Biochemist: The target is a PKD domain-containing protein from Methanosarcina: MTVKNAAGSNTVTKTEYIKIITKPVANFTSSVTSGKAPLNVKFTDTSTGTASSWIWNFGDGSKSFVENPTHKYSKAGTYTVNLTVKNASGSNTVTKTDYIKVVTKTVA

The starting nanobody is: QVQLVESGGGLVQPGGSLRLSCVASGFTFSSNPGIDVGWFRQAPGKEREGLSLIESKRGTVTSYSDSVKGRFTISRDNAKNTVYLQMNSLKPEDTAVYYCVALEDLPGDFEFYWGQGTQVTVSS

This is the structural model for those sequences.
Amino acid sequence: MTVKNAAGSNTVTKTEYIKIITKPVANFTSSVTSGKAPLNVKFTDTSTGTASSWIWNFGDGSKSFVENPTHKYSKAGTYTVNLTVKNASGSNTVTKTDYIKVVTKTVA
Amino acid sequence: QVQLVESGGGLVQPGGSLRLSCVASGFTFSSNPGIDVGWFRQAPGKEREGLSLIESKRGTVTSYSDSVKGRFTISRDNAKNTVYLQMNSLKPEDTAVYYCVALEDLPGDFEFYWGQGTQVTVSS
């Protein structure tokens, strides 16, 4: 496929140094997804596509810009976690709805 | 118009300490829960590295980067609208430009507002 951006012909050899940098593909894992309060969770970035920055929202109003953070959930609740990753081409967000469930001592 | 002004950089011997300051203007920590402030650094030839973040709403400190954990401490003085980075037990690999950053949440995205940076050089 010939991409046209400069010279006029039916077929143009692209001489522009186009490095098509796609947005990263956000993803993550965690050490646990449930437990009793207070719950420490280690999050691990598994994003692809060469991200240069990270923002975590842990669903309890806390965030982090460390690539692989440990976060403490102090209150029982169900928390939606997202990770937004960014590179020169843009950003991508993965959201895991109700991903972390923190319970008090006796709740199922 | 978020503005961040860093100070406190300089030359220091290995094992020494420095405290960086970041004075914020254009917002206040206590009345702007959507803007958090933290520190990045960039060493020569390296990618920018996020160090730690103080959440505006609760004033709580997030996890530190492993490279500085136990040696660096971030803190905030709401009355002075200032964030600090106390750097102890400095090593040559801590040589970098240190940036104060403000983080604004956006739907499905985020934006950093960067200070000018302050140079820290650790050498004998």
């Amino acid at each position: 496929m010939t991409v046209k951006n400069a010279a006029g012909s039916n077929t143009v050899t692209k001489t522009e140094y186009i490095k098509i940098i796609t947005k990263p593909v956000a993803n993550f894992t965690s050490s646990v997804t449930s437990g009793k309060a207070p719950l420490n969770v280690k999050f691990t970035d598994t994003s692809t596509g060469t991200a240069s920055s990270w923002i975590w929202n842990f669903g309890d109003g806390s965030k982090s810009f460390v690539e692989n953070p440990t976060h403490k959930y102090s209150k029982a609740g169900t928390y939606t976690v997202n990770l937004t990753v960014k590179n020169a081409s843009g950003s991508n967000t993965v959201t895991k709805t109700d991903y972390i469930k923190v319970v008090t001592k006796t709740v199922a | 118009q978020v503005q961040l002004v860093e100070s406190g950089g300089g030359l220091v011997q290995p094992g020494g300490s420095l405290r960086l300051s970041c004075v914020a203007s254009g917002f206040t920590f206590s009345s702007n829960p959507g803007i958090d402030v933290g520190w990045f650094r960039q060493a020569p030839g390296k990618e920018r590295e996020g160090l730690s973040l103080i959440e505006s709403k609760r004033g709580t400190v997030t996890s530190y980067s492993d490279s500085v954990k136990g040696r660096f401490t971030i803190s905030r003085d709401n009355a002075k609208n200032t964030v600090y980075l106390q750097m102890n037990s400095l090593k040559p690999e801590d040589t970098a430009v240190y940036y104060c950053v403000a983080l604004e949440d956006l739907p499905g995205d985020f934006e950093f507002y960067w200070g000018q940076g302050t140079q820290v050089t650790v050498s004998s």

Structural biologist: The structures are computed, so every effect on binding is a prediction rather than a measurement.

Biochemist: Numbering each chain sequentially, tell me if swapping the binder's glutamate 55 to leucine, in CDR2, compromises binding.

Structural biologist: It doesn't; predicted binding strengthens. Glutamate rests against target Ser62 and hydrogen-bonds to the backbone of target Lys63. Leucine gives up that bond but packs against both residues, suggesting that nonpolar contact is worth more here. This becomes the running best.

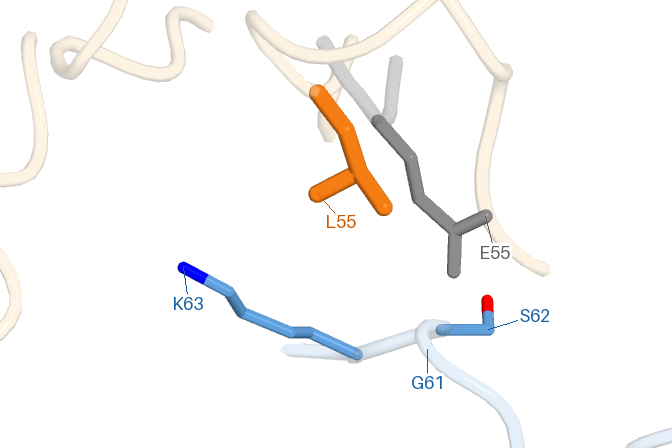
Glutamate 55 (gray) to leucine (orange), with target Gly61, Ser62 and Lys63 in blue. In every panel, a dashed line is a polar contact in that particular model; the text follows the consensus of the predictions, so the two can differ.

Biochemist: Glycine 108 to aspartate, in CDR3, would impair recognition. True?

Structural biologist: Not true; modeled recognition stays steady. Glycine only grazes the target, while aspartate makes a backbone hydrogen bond to target Ser91. Contacts with target Lys42, Lys63 and Thr70 disappear elsewhere, perhaps offsetting that gain. The swap isn't kept.

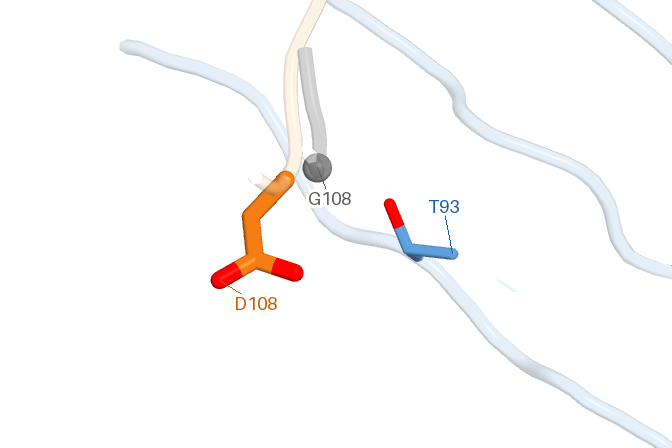
Glycine 108 to aspartate, with target Thr93.

Biochemist: Would threonine 62 to tryptophan, in CDR2, be a step backward?

Structural biologist: Yes, predicted binding worsens sharply, and the swap is dropped. Threonine lies against target Lys63. The large ring may not fit there, but this candidate has no reliable bound arrangement to inspect.

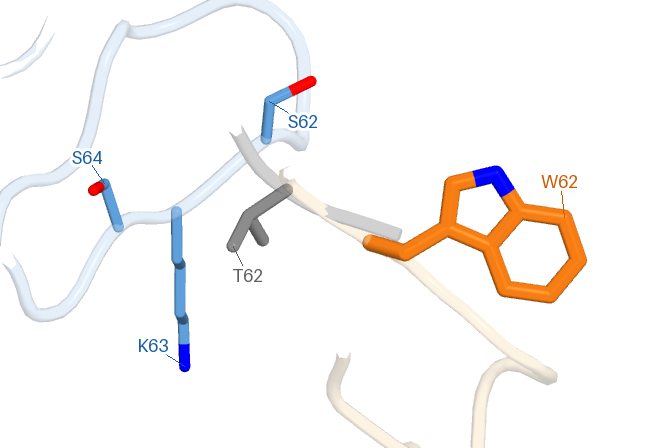
Threonine 62 to tryptophan, with target Ser62, Lys63 and Ser64.

Biochemist: Tell me if threonine 62 to glutamine compromises binding.

Structural biologist: No, predicted binding is intact. Glutamine touches target Ser62 and hydrogen-bonds to the backbone of target Lys63, while binder Leu55 loses target Ser62 and binder Asp66 loses its salt bridge to target Lys42. It looks like an even trade, and the running best stands.

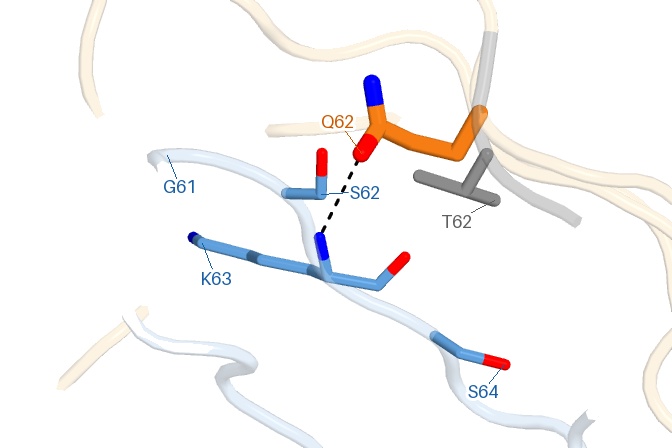
Threonine 62 to glutamine, with target Gly61 through Ser64.

Biochemist: Aspartate 105 to threonine, in CDR3, would impair recognition. True?

Structural biologist: Not true; computed recognition holds. A hydrogen bond replaces the salt bridge to target Lys63, so a neutral polar partner seems sufficient. The running best keeps aspartate.

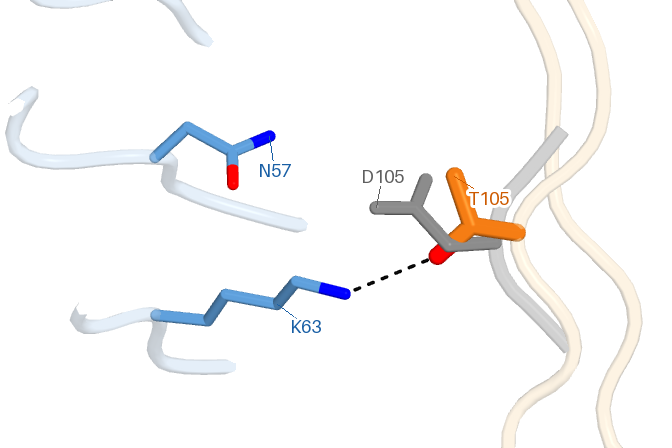
Aspartate 105 to threonine, with target Asn57 and Lys63.

Biochemist: Would phenylalanine 29 to valine, in CDR1, be a step backward?

Structural biologist: No, a predicted step forward. Neither residue makes lasting contact with the target, so the contacts don't explain the gain. Val29 joins Leu55 in the running best.

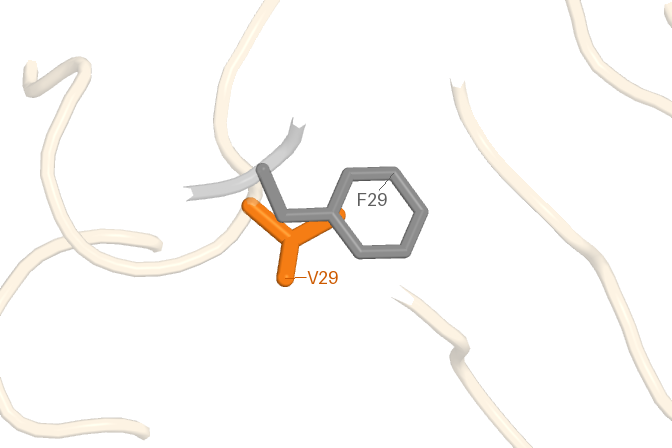
Phenylalanine 29 to valine, with no target residue near enough to draw.

Biochemist: Tell me if aspartate 109 to leucine, in CDR3, compromises binding.

Structural biologist: Yes, modeled binding is compromised. Aspartate forms a salt bridge with target Lys86 and a hydrogen bond with target Ser91. Leucine's side chain can make neither and finds no stable contact instead, which probably explains the loss. Binder Phe110 also lets go of target Ser53. Aspartate stays.

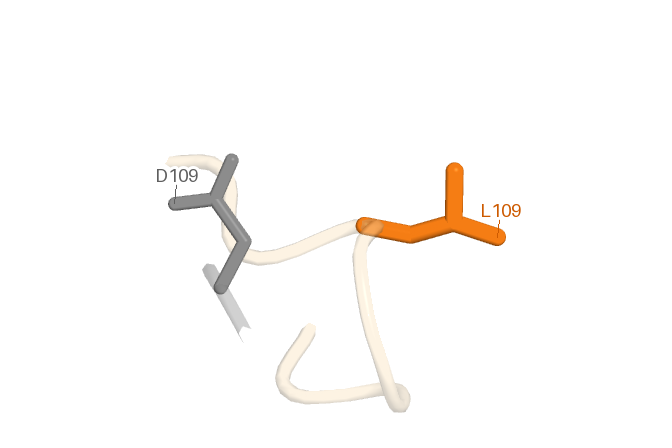
Aspartate 109 to leucine, with the old binder laid onto the new pose and no target residue near enough to draw.

Biochemist: Aspartate 105 to threonine, now with Val29 in the binder, would impair recognition. True?

Structural biologist: Not true; predicted recognition again stays level. Threonine once more holds target Lys63 by a hydrogen bond in place of the salt bridge, and isn't carried forward.

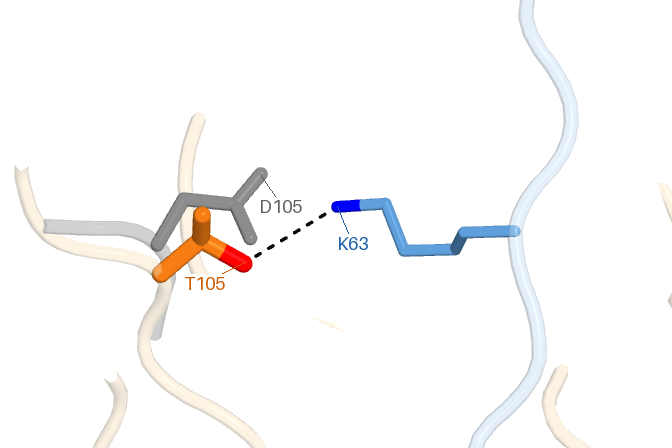
Aspartate 105 to threonine, with target Lys63.

Biochemist: Would leucine 103 to alanine, in CDR3, set this binder back?

Structural biologist: No, it is a large predicted step forward. Leucine sits against target Ile55, whereas alanine meets target Phe65. In the binder's framework, Phe40 now reaches target Ser53 and Trp54, and Arg48 reaches target Ser52. In exchange, binder Phe110 stops packing against target Ser53 and Lys86, and binder Glu111 loses its salt bridge to that lysine. The smaller side chain plausibly lets the framework settle closer to the target's strand. Ala103 enters the running best.

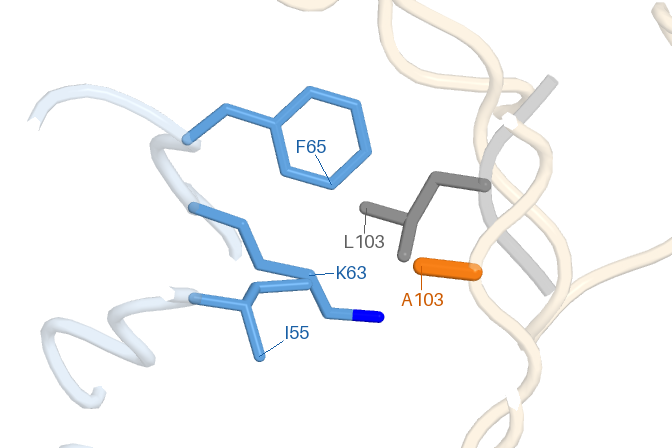
Leucine 103 to alanine, with target Ile55, Lys63 and Phe65.

Biochemist: Tell me if valine 101 to isoleucine, also in CDR3, compromises binding.

Structural biologist: Yes, predicted binding suffers badly. Both residues touch target Phe65, but the binder shifts. Its Phe40 and Arg48 lose their new contacts, while its Phe110 picks up packing against target Ser53, Trp54 and Lys86. One extra carbon seems enough to undo the close fit, so valine stays.

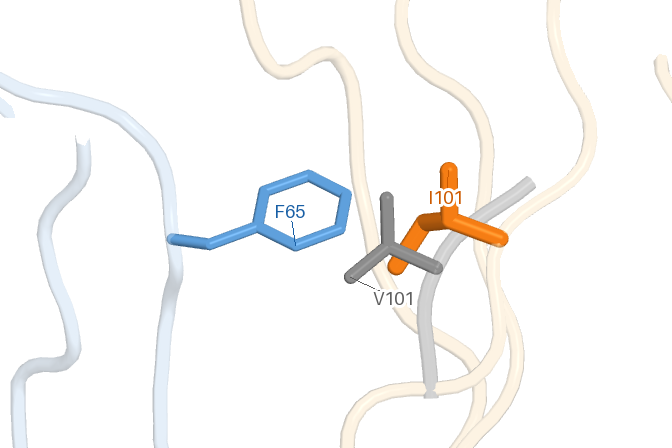
Valine 101 to isoleucine, with target Phe65.

Biochemist: Aspartate 36 to tyrosine, in CDR1, would impair recognition. True?

Structural biologist: True, modeled recognition is severely impaired. Tyrosine leans against target Lys63 but cannot replace aspartate's salt bridge to it. Binder Phe110 also loses that lysine, and binder Gly108 loses its backbone hydrogen bond to target Thr93. Lost charge and added bulk may both contribute. The swap is dropped.

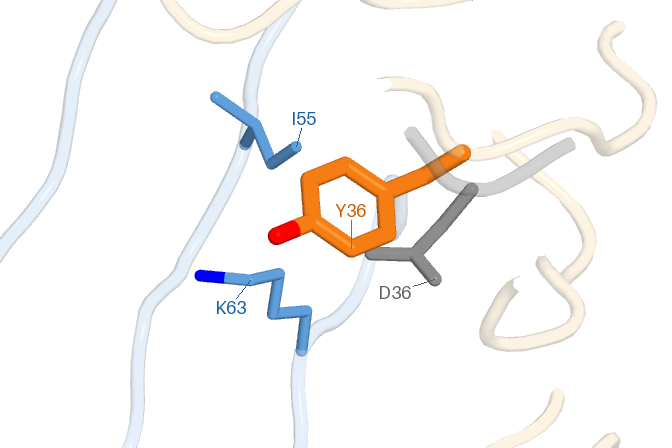
Aspartate 36 to tyrosine, with target Ile55 and Lys63.

Biochemist: Would glycine 108 to histidine be a step backward?

Structural biologist: No, the prediction is more like standing still. The hydrogen bond to target Thr93 persists, presumably because it uses the binder's backbone and needs no particular side chain. Glycine remains.

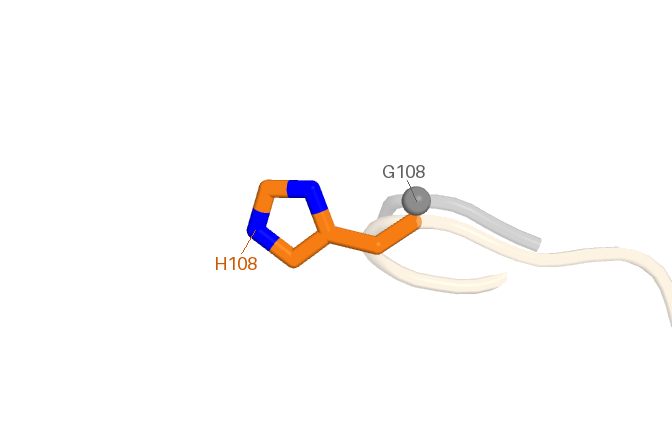
Glycine 108 to histidine, with no target residue near enough to draw.

Biochemist: Tell me if aspartate 105 to arginine compromises binding.

Structural biologist: Yes, computed binding weakens. The salt bridge to target Lys63 gives way to two neighboring positive charges. Since threonine is tolerated here, repulsion is a likelier cause than the missing bridge alone. A new contact between binder Thr62 and target His71 doesn't rescue the candidate, which is set aside.

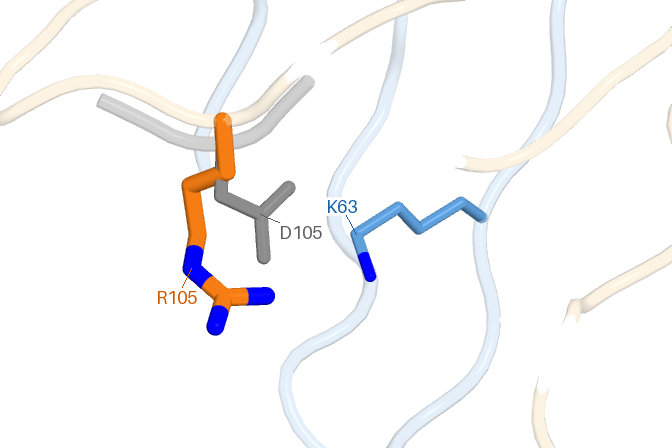
Aspartate 105 to arginine, with target Lys63.

Biochemist: Threonine 60 to arginine, in CDR2, would impair recognition. True?

Structural biologist: Not true; recognition is expected to stay about the same. Threonine has no persistent target contact and arginine only brushes target Ser62, so the position appears peripheral. The running best is unchanged.

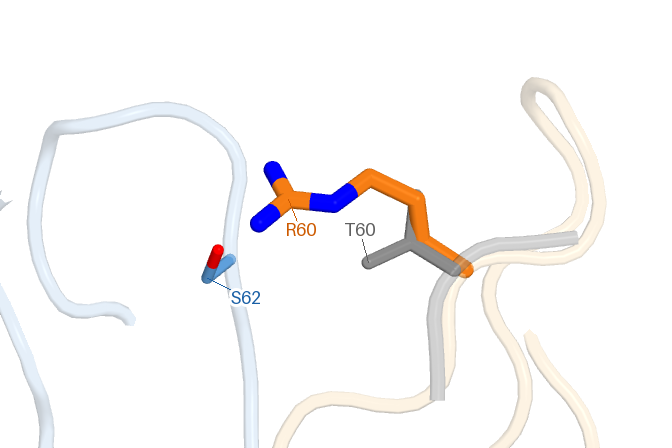
Threonine 60 to arginine, with target Ser62.

Biochemist: Would glycine 108 to glutamate set the binder back?

Structural biologist: No, predicted binding hardly moves. The backbone hydrogen bond to target Thr93 survives, and the added charge brings no evident benefit. Glycine is kept.

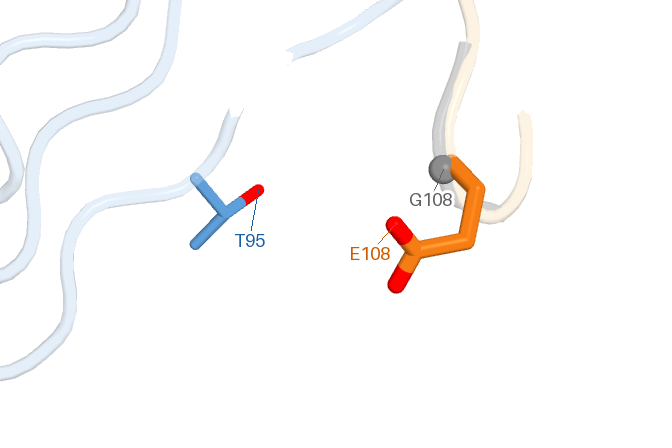
Glycine 108 to glutamate, with target Thr95.

Biochemist: Tell me if phenylalanine 110 to glutamine, in CDR3, compromises binding.

Structural biologist: No, modeled binding is intact. Glutamine loses contact with target Lys63 but still lies against target Ile55 and Thr84 and keeps the backbone hydrogen bond to target Lys86. The aromatic ring seems dispensable, though the running best retains it.

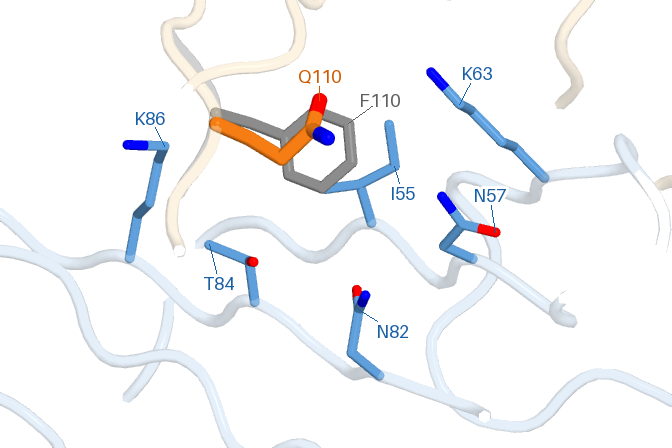
Phenylalanine 110 to glutamine, with target residues including Ile55, Lys63, Thr84 and Lys86.

Biochemist: Which candidate is best overall?

Structural biologist: The one combining glutamate 55 to leucine, phenylalanine 29 to valine and leucine 103 to alanine. Its predicted binding is far better than the starting nanobody's, and its interface is modeled with confidence.

Its sequence is: QVQLVESGGGLVQPGGSLRLSCVASGFTVSSNPGIDVGWFRQAPGKEREGLSLILSKRGTVTSYSDSVKGRFTISRDNAKNTVYLQMNSLKPEDTAVYYCVAAEDLPGDFEFYWGQGTQVTVSS

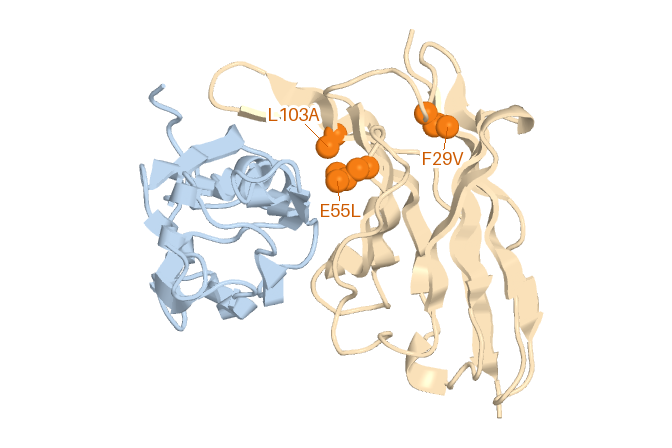
The final complex, with the target pale blue, the binder pale orange and the changed side chains as orange spheres.

Biochemist: What does this target want from a binder?

Structural biologist: The predictions favor a snug nonpolar patch around target Phe65, built from binder Phe40, Leu53, Val101, Ala103 and Phe112. Size matters there: alanine beats leucine at 103 and valine beats isoleucine at 101, apparently by letting the framework reach target Ser52 through Trp54. Leucine is favored over glutamate at binder position 55, as is valine over phenylalanine at 29, the latter for no visible reason.

They also favor acidic partners for two target lysines: binder Asp36 for Lys63 and binder Asp109 for Lys86. Elsewhere in the binder, position 105 accepts aspartate or threonine, 62 accepts threonine or glutamine, and 60, 108 and 110 tolerate the swaps tried. The predictions argue against tryptophan at 62, extra bulk at 101 or 103, a positive charge at 105, and trading the aspartate at 36 or 109 for a larger uncharged side chain.